Scientist: The target is a tetratrico peptide repeat group 5 domain-containing protein from Bacillales, possibly a single domain of it: MNTKSNFRERLNKAIALREDGRAKQDMAILKEARDLLLNMSKDHPDNAEINYQIGIAYDNSGLNNKAIPYYVKSIDQGLSGSDLQRCLFGLKACSAPLSIRIFACGGFST

The starting design is an 80-residue minibinder: MDEEEERKLYKEIAALIKEILYMDAHNIEEFEKIKKEIKKLGKRLRKVFSDEMAEDIIEFLLELLDFVAGGAEEARRRRR

The two are predicted to dock like this:
């Protein structure tokens, strides 16, 4: 049985942990925050904010290809306001490594 | 009420992003089709979003589209 206050408290804790991991450049803390967010998404699979935060957590760890589908899903679920603007910026940045992406996708046989 | 239209717009934005990210970068017809879809979206966006936000969304989509197409050309030049 989950309450609304329990949800917000869990999410805020996970966000704070991710921000701490980013500030310290600590991949273990970033992974811990990501794991908390992923566990929350099991209870709230349709929550745009959780998917957005998972995207950020992958992005903070340099795992761009894993961040992209979570960013897109958060937009599909109606991510709004300044979070939407930030999500679009993050999504563009994650998609920016054009040479790496194209190398992987097969323009290289010639 | 515009709540249902707003929900549809978010889903269309997400669908366009997926379409751009997974397009065949060598397909000029698909590129032009997607570009038209983005421009058509602008009028509908302004019914729901502020002019500034609508412009930001359109600019993002067009830049992402050019980025995907330009990335394929750049990778070819680097290899050969």
């Amino acid at each position: 049985m989950n309450t609304k206050s329990n949800f917000r408290e869990r999410l805020n804790k996970a966000i704070a942990l991710r921000e701490d991991g980013r500030a310290k450049q600590d991949m273990a803390i970033l992974k811990e925050a990501r794991d908390l967010l992923l566990n929350m998404s099991k209870d709230h699979p349709d929550n745009a904010e959780i998917n957005y935060q998972i995207g950020i957590a992958y992005d903070n760890s340099g795992l761009n290809n894993k961040a992209i589908p979570y960013y897109v899903k958060s937009i599909d679920q109606g991510l709004s306001g300044s979070d939407l603007q930030r999500c679009l910026f993050g999504l563009k940045a994650c998609s920016a490594p054009l040479s790496i992406r194209i190398f992987a996708c097969g323009g290289f046989s010639t | 009420m515009d709540e249902e239209e707003e929900r549809k717009l978010y889903k269309e934005i997400a669908a366009l992003i997926k379409e751009i990210l997974y397009m065949d970068a060598h397909n000029i017809e698909e590129f032009e089709k997607i570009k038209k879809e983005i421009k058509k979206l602008g009028k509908r966006l302004r019914k729901v979003f502020s002019d500034e936000m609508a412009e930001d969304i359109i600019e993002f989509l067009l830049e992402l589209l050019d980025f995907v197409a330009g990335g394929a050309e750049e990778a070819r030049r680097r290899r050969r």

How does it sit?

Colleague: Every structure and outcome here is computed, with no experimental confirmation. The binder mainly uses its first and third helices. On helix 1, Y10 lies against the target's G78, L79 and S80 loop, while K11 forms a salt bridge and a backbone hydrogen bond with target D76. Binder I13 meets target I75, A14 meets I75 and D76, I17 meets L91, and K18 meets V72.

The binder's loop residue F49 rests on target L84. On helix 3, M53 packs against target Q85 and D56 hydrogen-bonds to it. Binder F60 covers target L88, L91 and K92, E63 pairs with that lysine, and F67 reaches target A96.

Scientist: Rate M53R+I57V+E63K+E74I: helps, hurts, or neutral?

Colleague: It hurts badly in the prediction, and no reliable pose emerges. E63K puts a positive charge where the binder had a salt bridge to target K92, so repulsion is plausible. But M53R also replaces a side chain that lay against target Q85, and the four effects can't be separated.

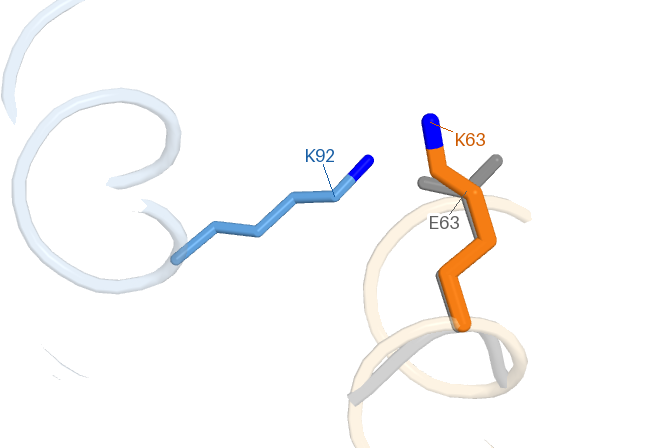
E63K near target K92, overlaid on the earlier pose, with the old side chain gray, the new one orange and target residues blue. These views use one predicted model apiece and draw its polar contacts as dashes; some don't hold up in repeat predictions, and the text doesn't count them.

Scientist: I'm tempted to drop A14V+M53F+F60E+R78T from the panel. Would that mean missing a better binder?

Colleague: No, predicted binding falls sharply, with no trustworthy placement on the target. F60E brings a charge to the greasy target pair L88 and L91, and A14V adds bulk against target I75 and D76. Either could contribute.

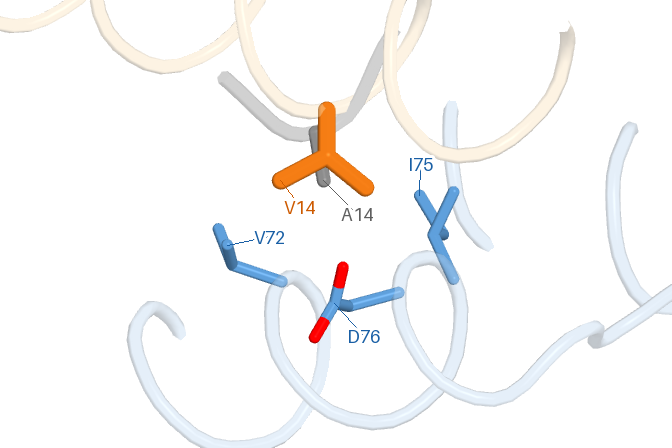
A14V beside target V72, I75 and D76.

Scientist: Rate K11R+L21A+D56L+R78Y as a modification to the binder.

Colleague: Very harmful, the prediction says. Binder R11 only grazes target D76, losing the lysine's salt bridge and hydrogen bond, and L56 trades a hydrogen bond to target Q85 for packing. The pose shifts, the shortened A21 just brushes target R101, and binder F67 comes off target A96. The loss could have several sources.

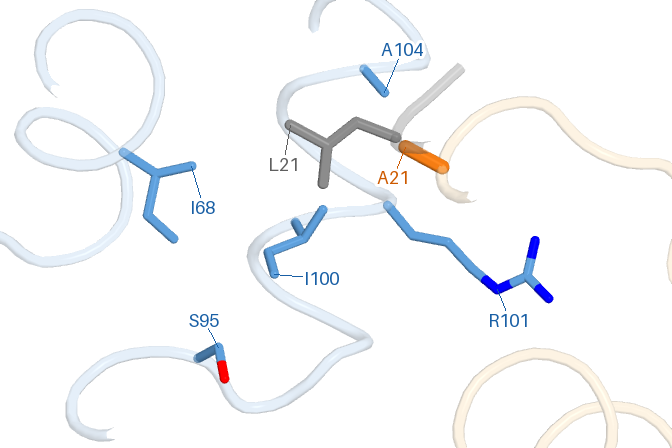
L21A with target I68, S95 and R101.

Scientist: Imagine a version that differs from the working design only by F60Y. How would its affinity compare?

Colleague: Its predicted affinity is far lower, and its pose is uncertain. The phenylalanine sat against target L88, L91 and K92, and tyrosine adds just a hydroxyl. I infer that this largely nonpolar spot lacks either room or a hydrogen-bond partner for it.

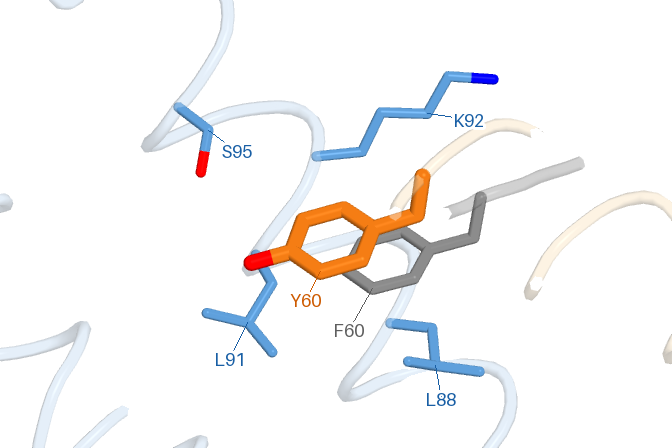
F60Y among target L88, L91 and K92.

Scientist: How does F49H+E63I+L64P+G71Y fare against the target?

Colleague: Much worse in the prediction, with no dependable pose. E63I removes the charge that paired with target K92, and F49H makes the residue facing target L84 more polar. L64P also puts a proline inside binder helix 3, which may distort the helix that carries F60.

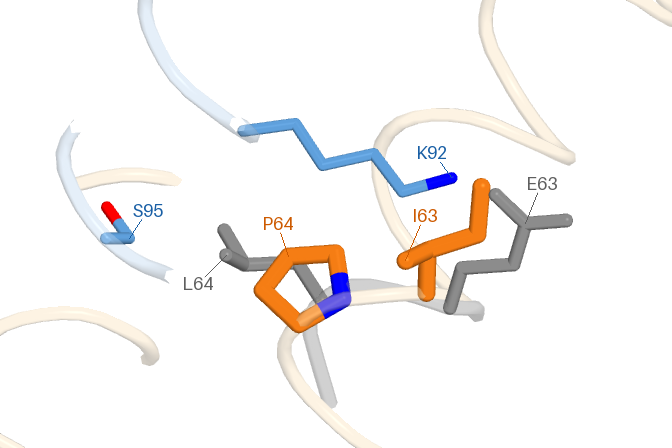
E63I and L64P near target K92 and S95, overlaid on the earlier pose.

Scientist: What happens to binding if we go with Y10H?

Colleague: It is predicted to improve, and this candidate becomes the working design. The tyrosine lay across target G78, L79 and S80. Histidine keeps the G78 contact and adds a hydrogen bond to the backbone of L79. Loops often leave backbone groups available, and a compact ring with polar nitrogens seems well suited to this one.

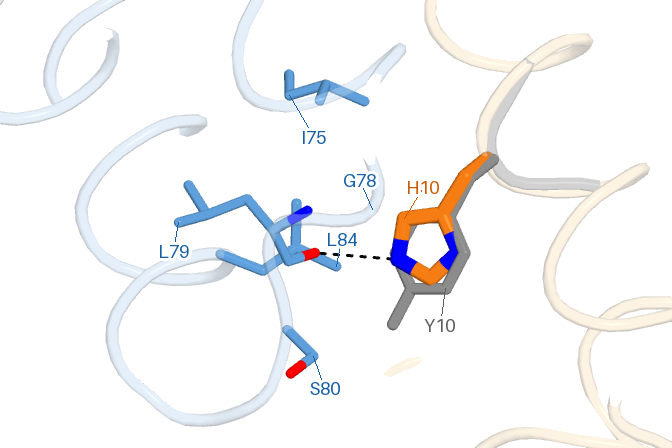
Y10H at target G78, L79 and S80.

Scientist: Rate H10F: helps, hurts, or neutral?

Colleague: It hurts predicted binding a great deal. Phenylalanine lies against target G78 and L79, and binder F49 gains packing with target L84, but the backbone hydrogen bond disappears. That suggests the polar contact is worth more here than extra nonpolar surface. H10 stays.

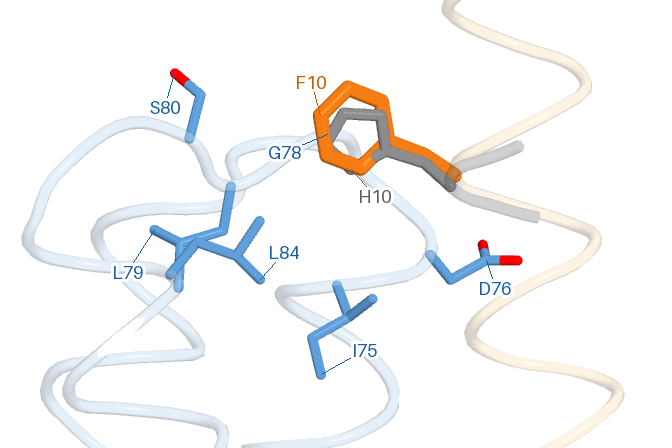
H10F alongside target G78, L79 and L84.

Scientist: Would leaving out D56I+E63D+F67M+E73G mean missing a better binder?

Colleague: Yes, keep it; it is predicted to bind better and becomes the working design. Binder F67 had only a glancing contact with target S95 and A96 in the H10 design, whereas flexible M67 settles against K92, S95 and A96. Binder D63 keeps the salt bridge to target K92. Binder I56 packs against target Q85 in place of the old hydrogen bond, M53 lets go of Q85, and position 73 remains off the interface. The methionine's fit is an appealing explanation, but the credit belongs to the group.

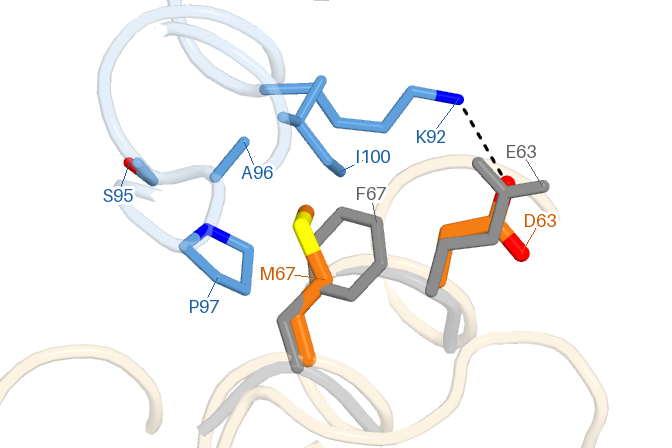
F67M and E63D with target K92, S95 and A96.

Scientist: How would you rate E29K as a modification?

Colleague: Most likely neutral, by the prediction. Position 29 is on binder helix 2 and has no lasting contact with the target under either charge. The working design keeps E29.

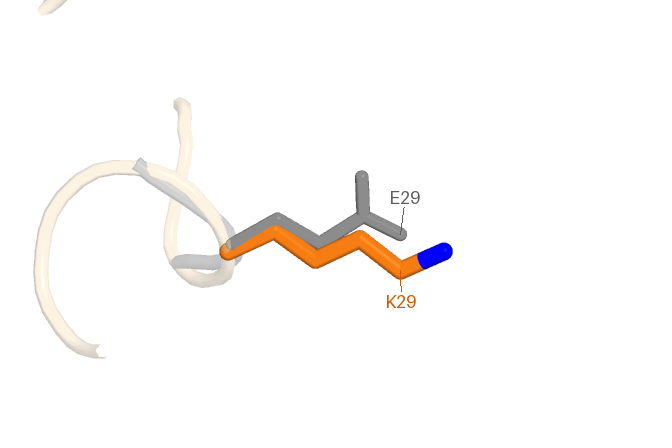
E29K in an overlay, with no target residue near enough to draw.

Scientist: Suppose the only difference is N27D. How would affinity compare?

Colleague: Predicted affinity is roughly unchanged. Neither the amide nor the acid at this binder loop position engages the target consistently, and the substitution isn't carried forward.

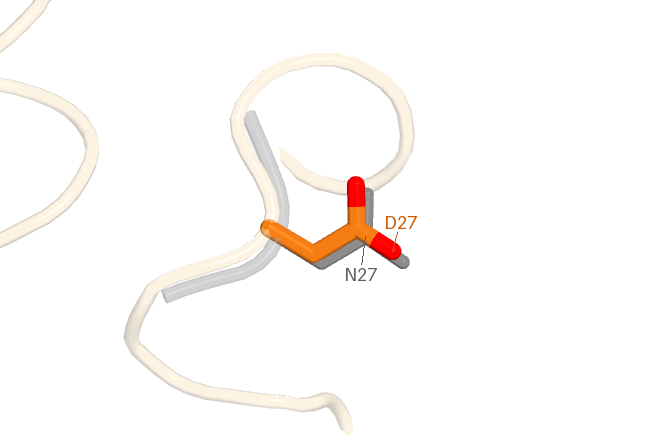
N27D in an overlay, with no target residue in range.

Scientist: How does D2S fare against the working design?

Colleague: About equally, as modelled. This residue near the binder's N-terminus makes no stable target contact before or after, so its charge probably matters little. D2 remains.

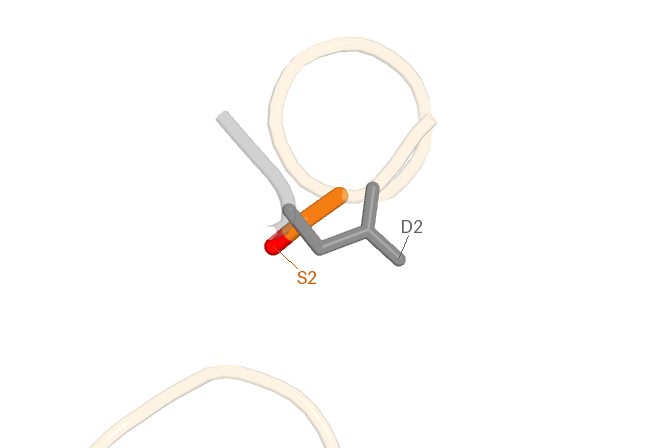
D2S, with no target residue close enough to show.

Scientist: What happens to binding with L21I?

Colleague: Predicted binding gets weaker. On binder helix 1, leucine lightly touches target I68 and S95, while isoleucine lightly touches I68 and V72. Branching next to the backbone may suit the helix less well, but such faint contacts don't really explain the decline.

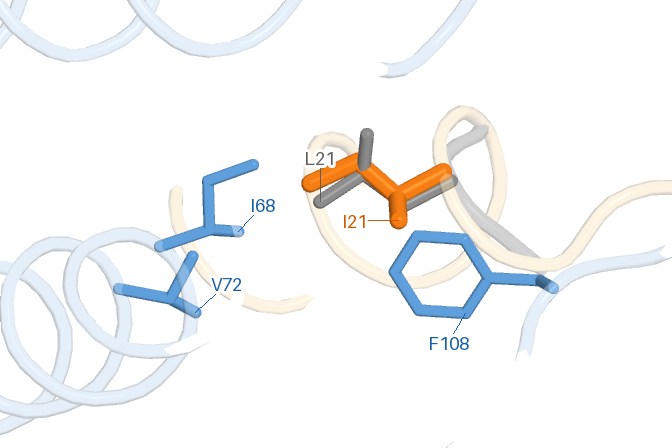
L21I near target I68 and V72.

Scientist: Does I17L+L21E+F60L+R76T help, hurt, or do neither?

Colleague: It hurts heavily in the prediction, and the pose moves. Binder L60 meets target L88 and F89, giving up the phenylalanine's hold on L91 and K92, and E21 loses touch with the target. Binder L17 keeps target L91 and adds V72, while binder H10, M53 and I57 also gain packing. Those gains apparently don't compensate, though no one substitution can be blamed.

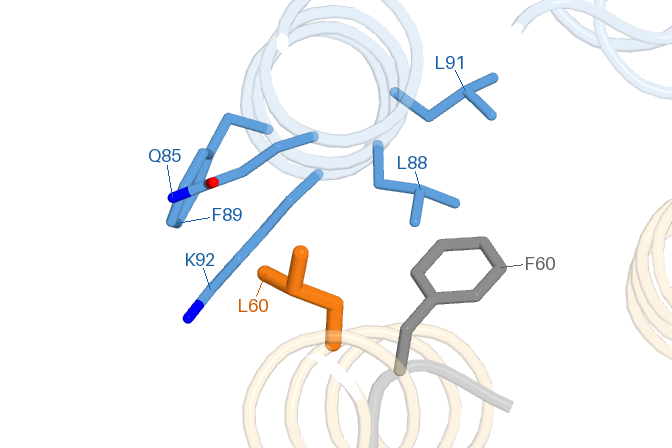
F60L with target L88, F89, L91 and K92.

Scientist: If I drop A14V+I17M+D63E+M67L, am I missing a better binder?

Colleague: No, drop it; modelled binding declines steeply. Binder V14 spreads from target D76 onto V72 and I75, but M17 leaves target L91 for I75, and binder I13 and K18 lose their packing. Perhaps the extra bulk disturbs how helix 1 sits. Binder E63 still pairs with target K92, whereas L67 abandons the methionine's patch for target I100.

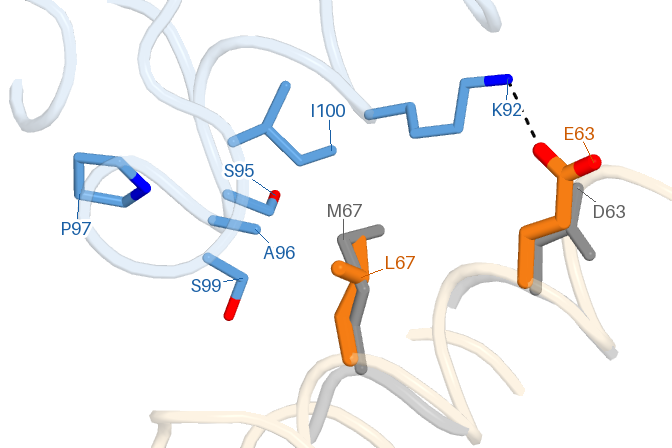
M67L and D63E with target K92, S95, A96 and I100.

Scientist: Rate I13A+L21Q+F60S+D63S as a modification.

Colleague: Most likely very harmful, with no credible pose predicted. The candidate shrinks the side chain that met target I75, removes the ring from target L88 and L91, and takes away the charge facing target K92. Plausibly too little is left to hold either helix in place.

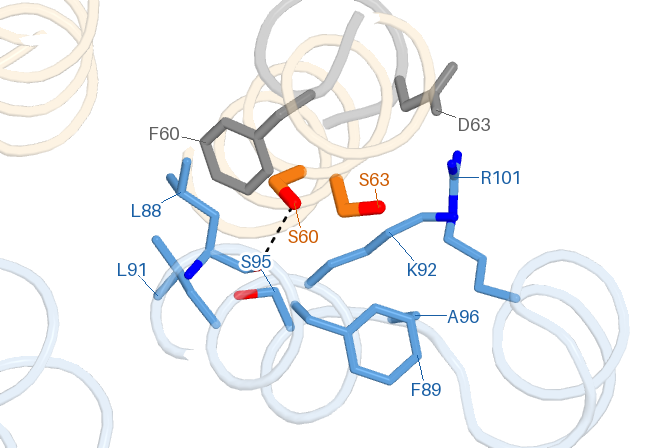
F60S and D63S facing target L88, L91 and K92.

Scientist: Imagine the working design with H10Y+K11R+L21F+F60I. How does its affinity compare?

Colleague: It is expected to be much lower. Binder Y10 covers more of the target but lacks the hydrogen bond to target L79, and R11 loses the salt bridge to target D76. Binder I60 contacts target L88 and F89 rather than L91 and K92. Binder F21 gains packing with target I68 and L91, and binder F49, M53 and I56 add contacts too. Broader packing seems a poor exchange for the specific interactions lost.

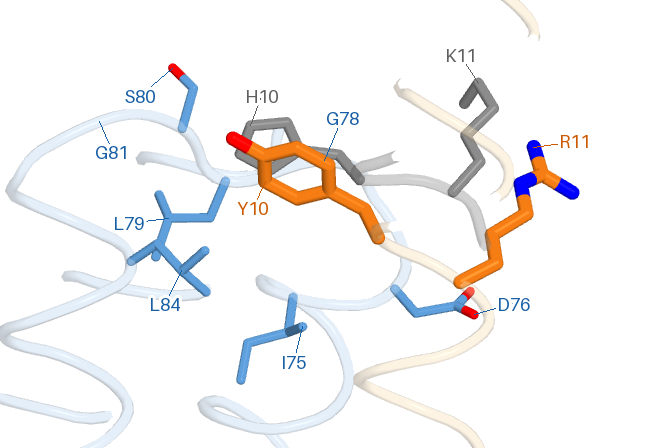
H10Y and K11R with target D76, G78, L79 and S80.

Scientist: Briefly, how does A14R+L21R+F49L+F60L fare?

Colleague: It fares far worse in the prediction, which finds no convincing pose. Arginine at binder position 14 might seem a partner for target D76, but it is very large for a spot where alanine already touches the target. The F60 ring is also gone, so the cause remains open.

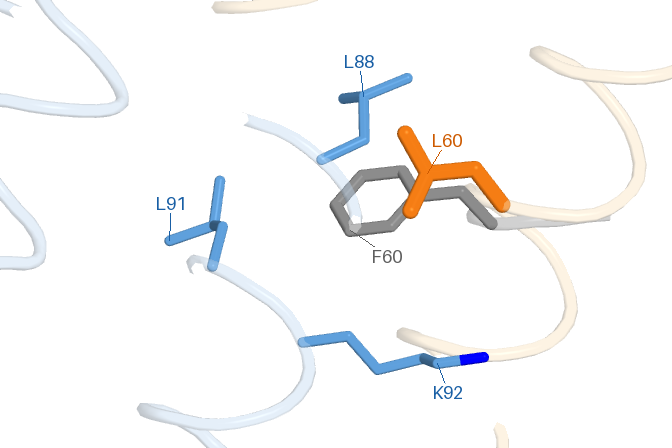
F60L by target L88, L91 and K92, overlaid on the earlier pose.

Scientist: And what happens if we go with H10F+I17M+F49L+I57E?

Colleague: Predicted binding gets much weaker, and the placement is unreliable. H10F, already costly alone, cannot hydrogen-bond to target L79 through its side chain. I57E may add to the damage by bringing a charge near target L84 and L88.

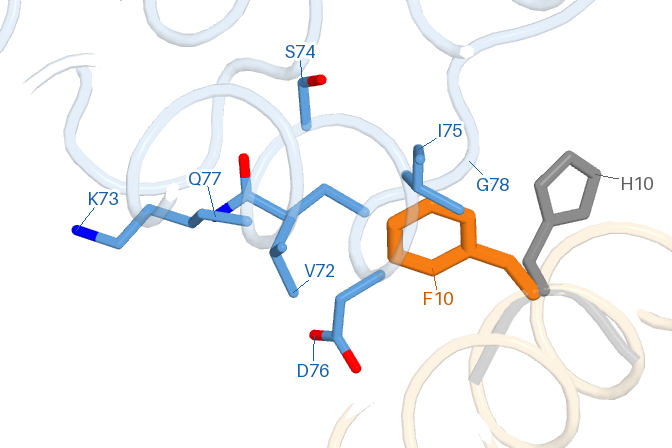
H10F near target I75, D76 and G78, overlaid on the earlier pose.

Scientist: Rate H10Q: helps, hurts, or neutral?

Colleague: It hurts predicted binding. Glutamine keeps the contact with target G78 but makes no hydrogen bond to the L79 backbone. Polarity alone seems insufficient; histidine's rigid ring may hold its nitrogen in the right place.

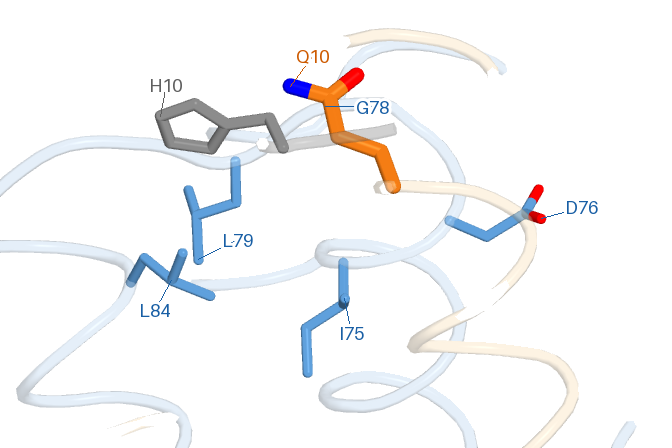
H10Q next to target G78 and L79.

Scientist: Which design comes out best overall?

Colleague: The one carrying Y10H+D56I+E63D+F67M+E73G. It is predicted to bind far better than the start, with a confidently modelled interface. Its sequence is: MDEEEERKLHKEIAALIKEILYMDAHNIEEFEKIKKEIKKLGKRLRKVFSDEMAEIIIEFLLDLLDMVAGGAGEARRRRR

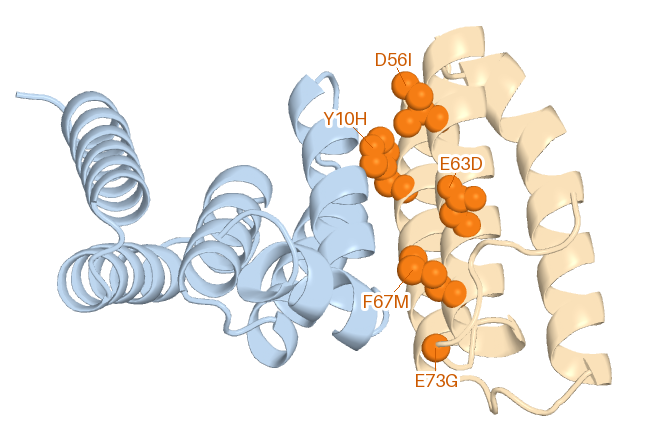
The whole final complex, with the target pale blue, the binder pale orange and side chains that differ from the start as orange spheres.

Scientist: So what does this target want from a binder?

Colleague: On binder helix 1, the predictions favor histidine at 10, hydrogen-bonded to the backbone of target L79, over tyrosine, phenylalanine or glutamine. They favor keeping lysine at 11 for target D76, a small residue at 14, and leucine over isoleucine at 21. Binder I13, I17 and K18 supply packing against target I75, L91 and V72 respectively.

On helix 3, they favor phenylalanine at 60 against target L88, L91 and K92. Every candidate that replaces it does far worse, though only tyrosine is tried alone. They also favor an acid at 63 for target K92, with isoleucine at 56 against target Q85 and methionine at 67 along target K92, S95 and A96, a combination supported only as a set.

They argue against extra bulk at 14, charges facing the target's leucines and proline within helix 3, although those warnings come from grouped substitutions. Charge changes at binder positions 2, 27 and 29 make little predicted difference. Above all, the predictions favor preserving the hydrogen bond at 10, both salt bridges and the ring at 60 over simply touching more of the target.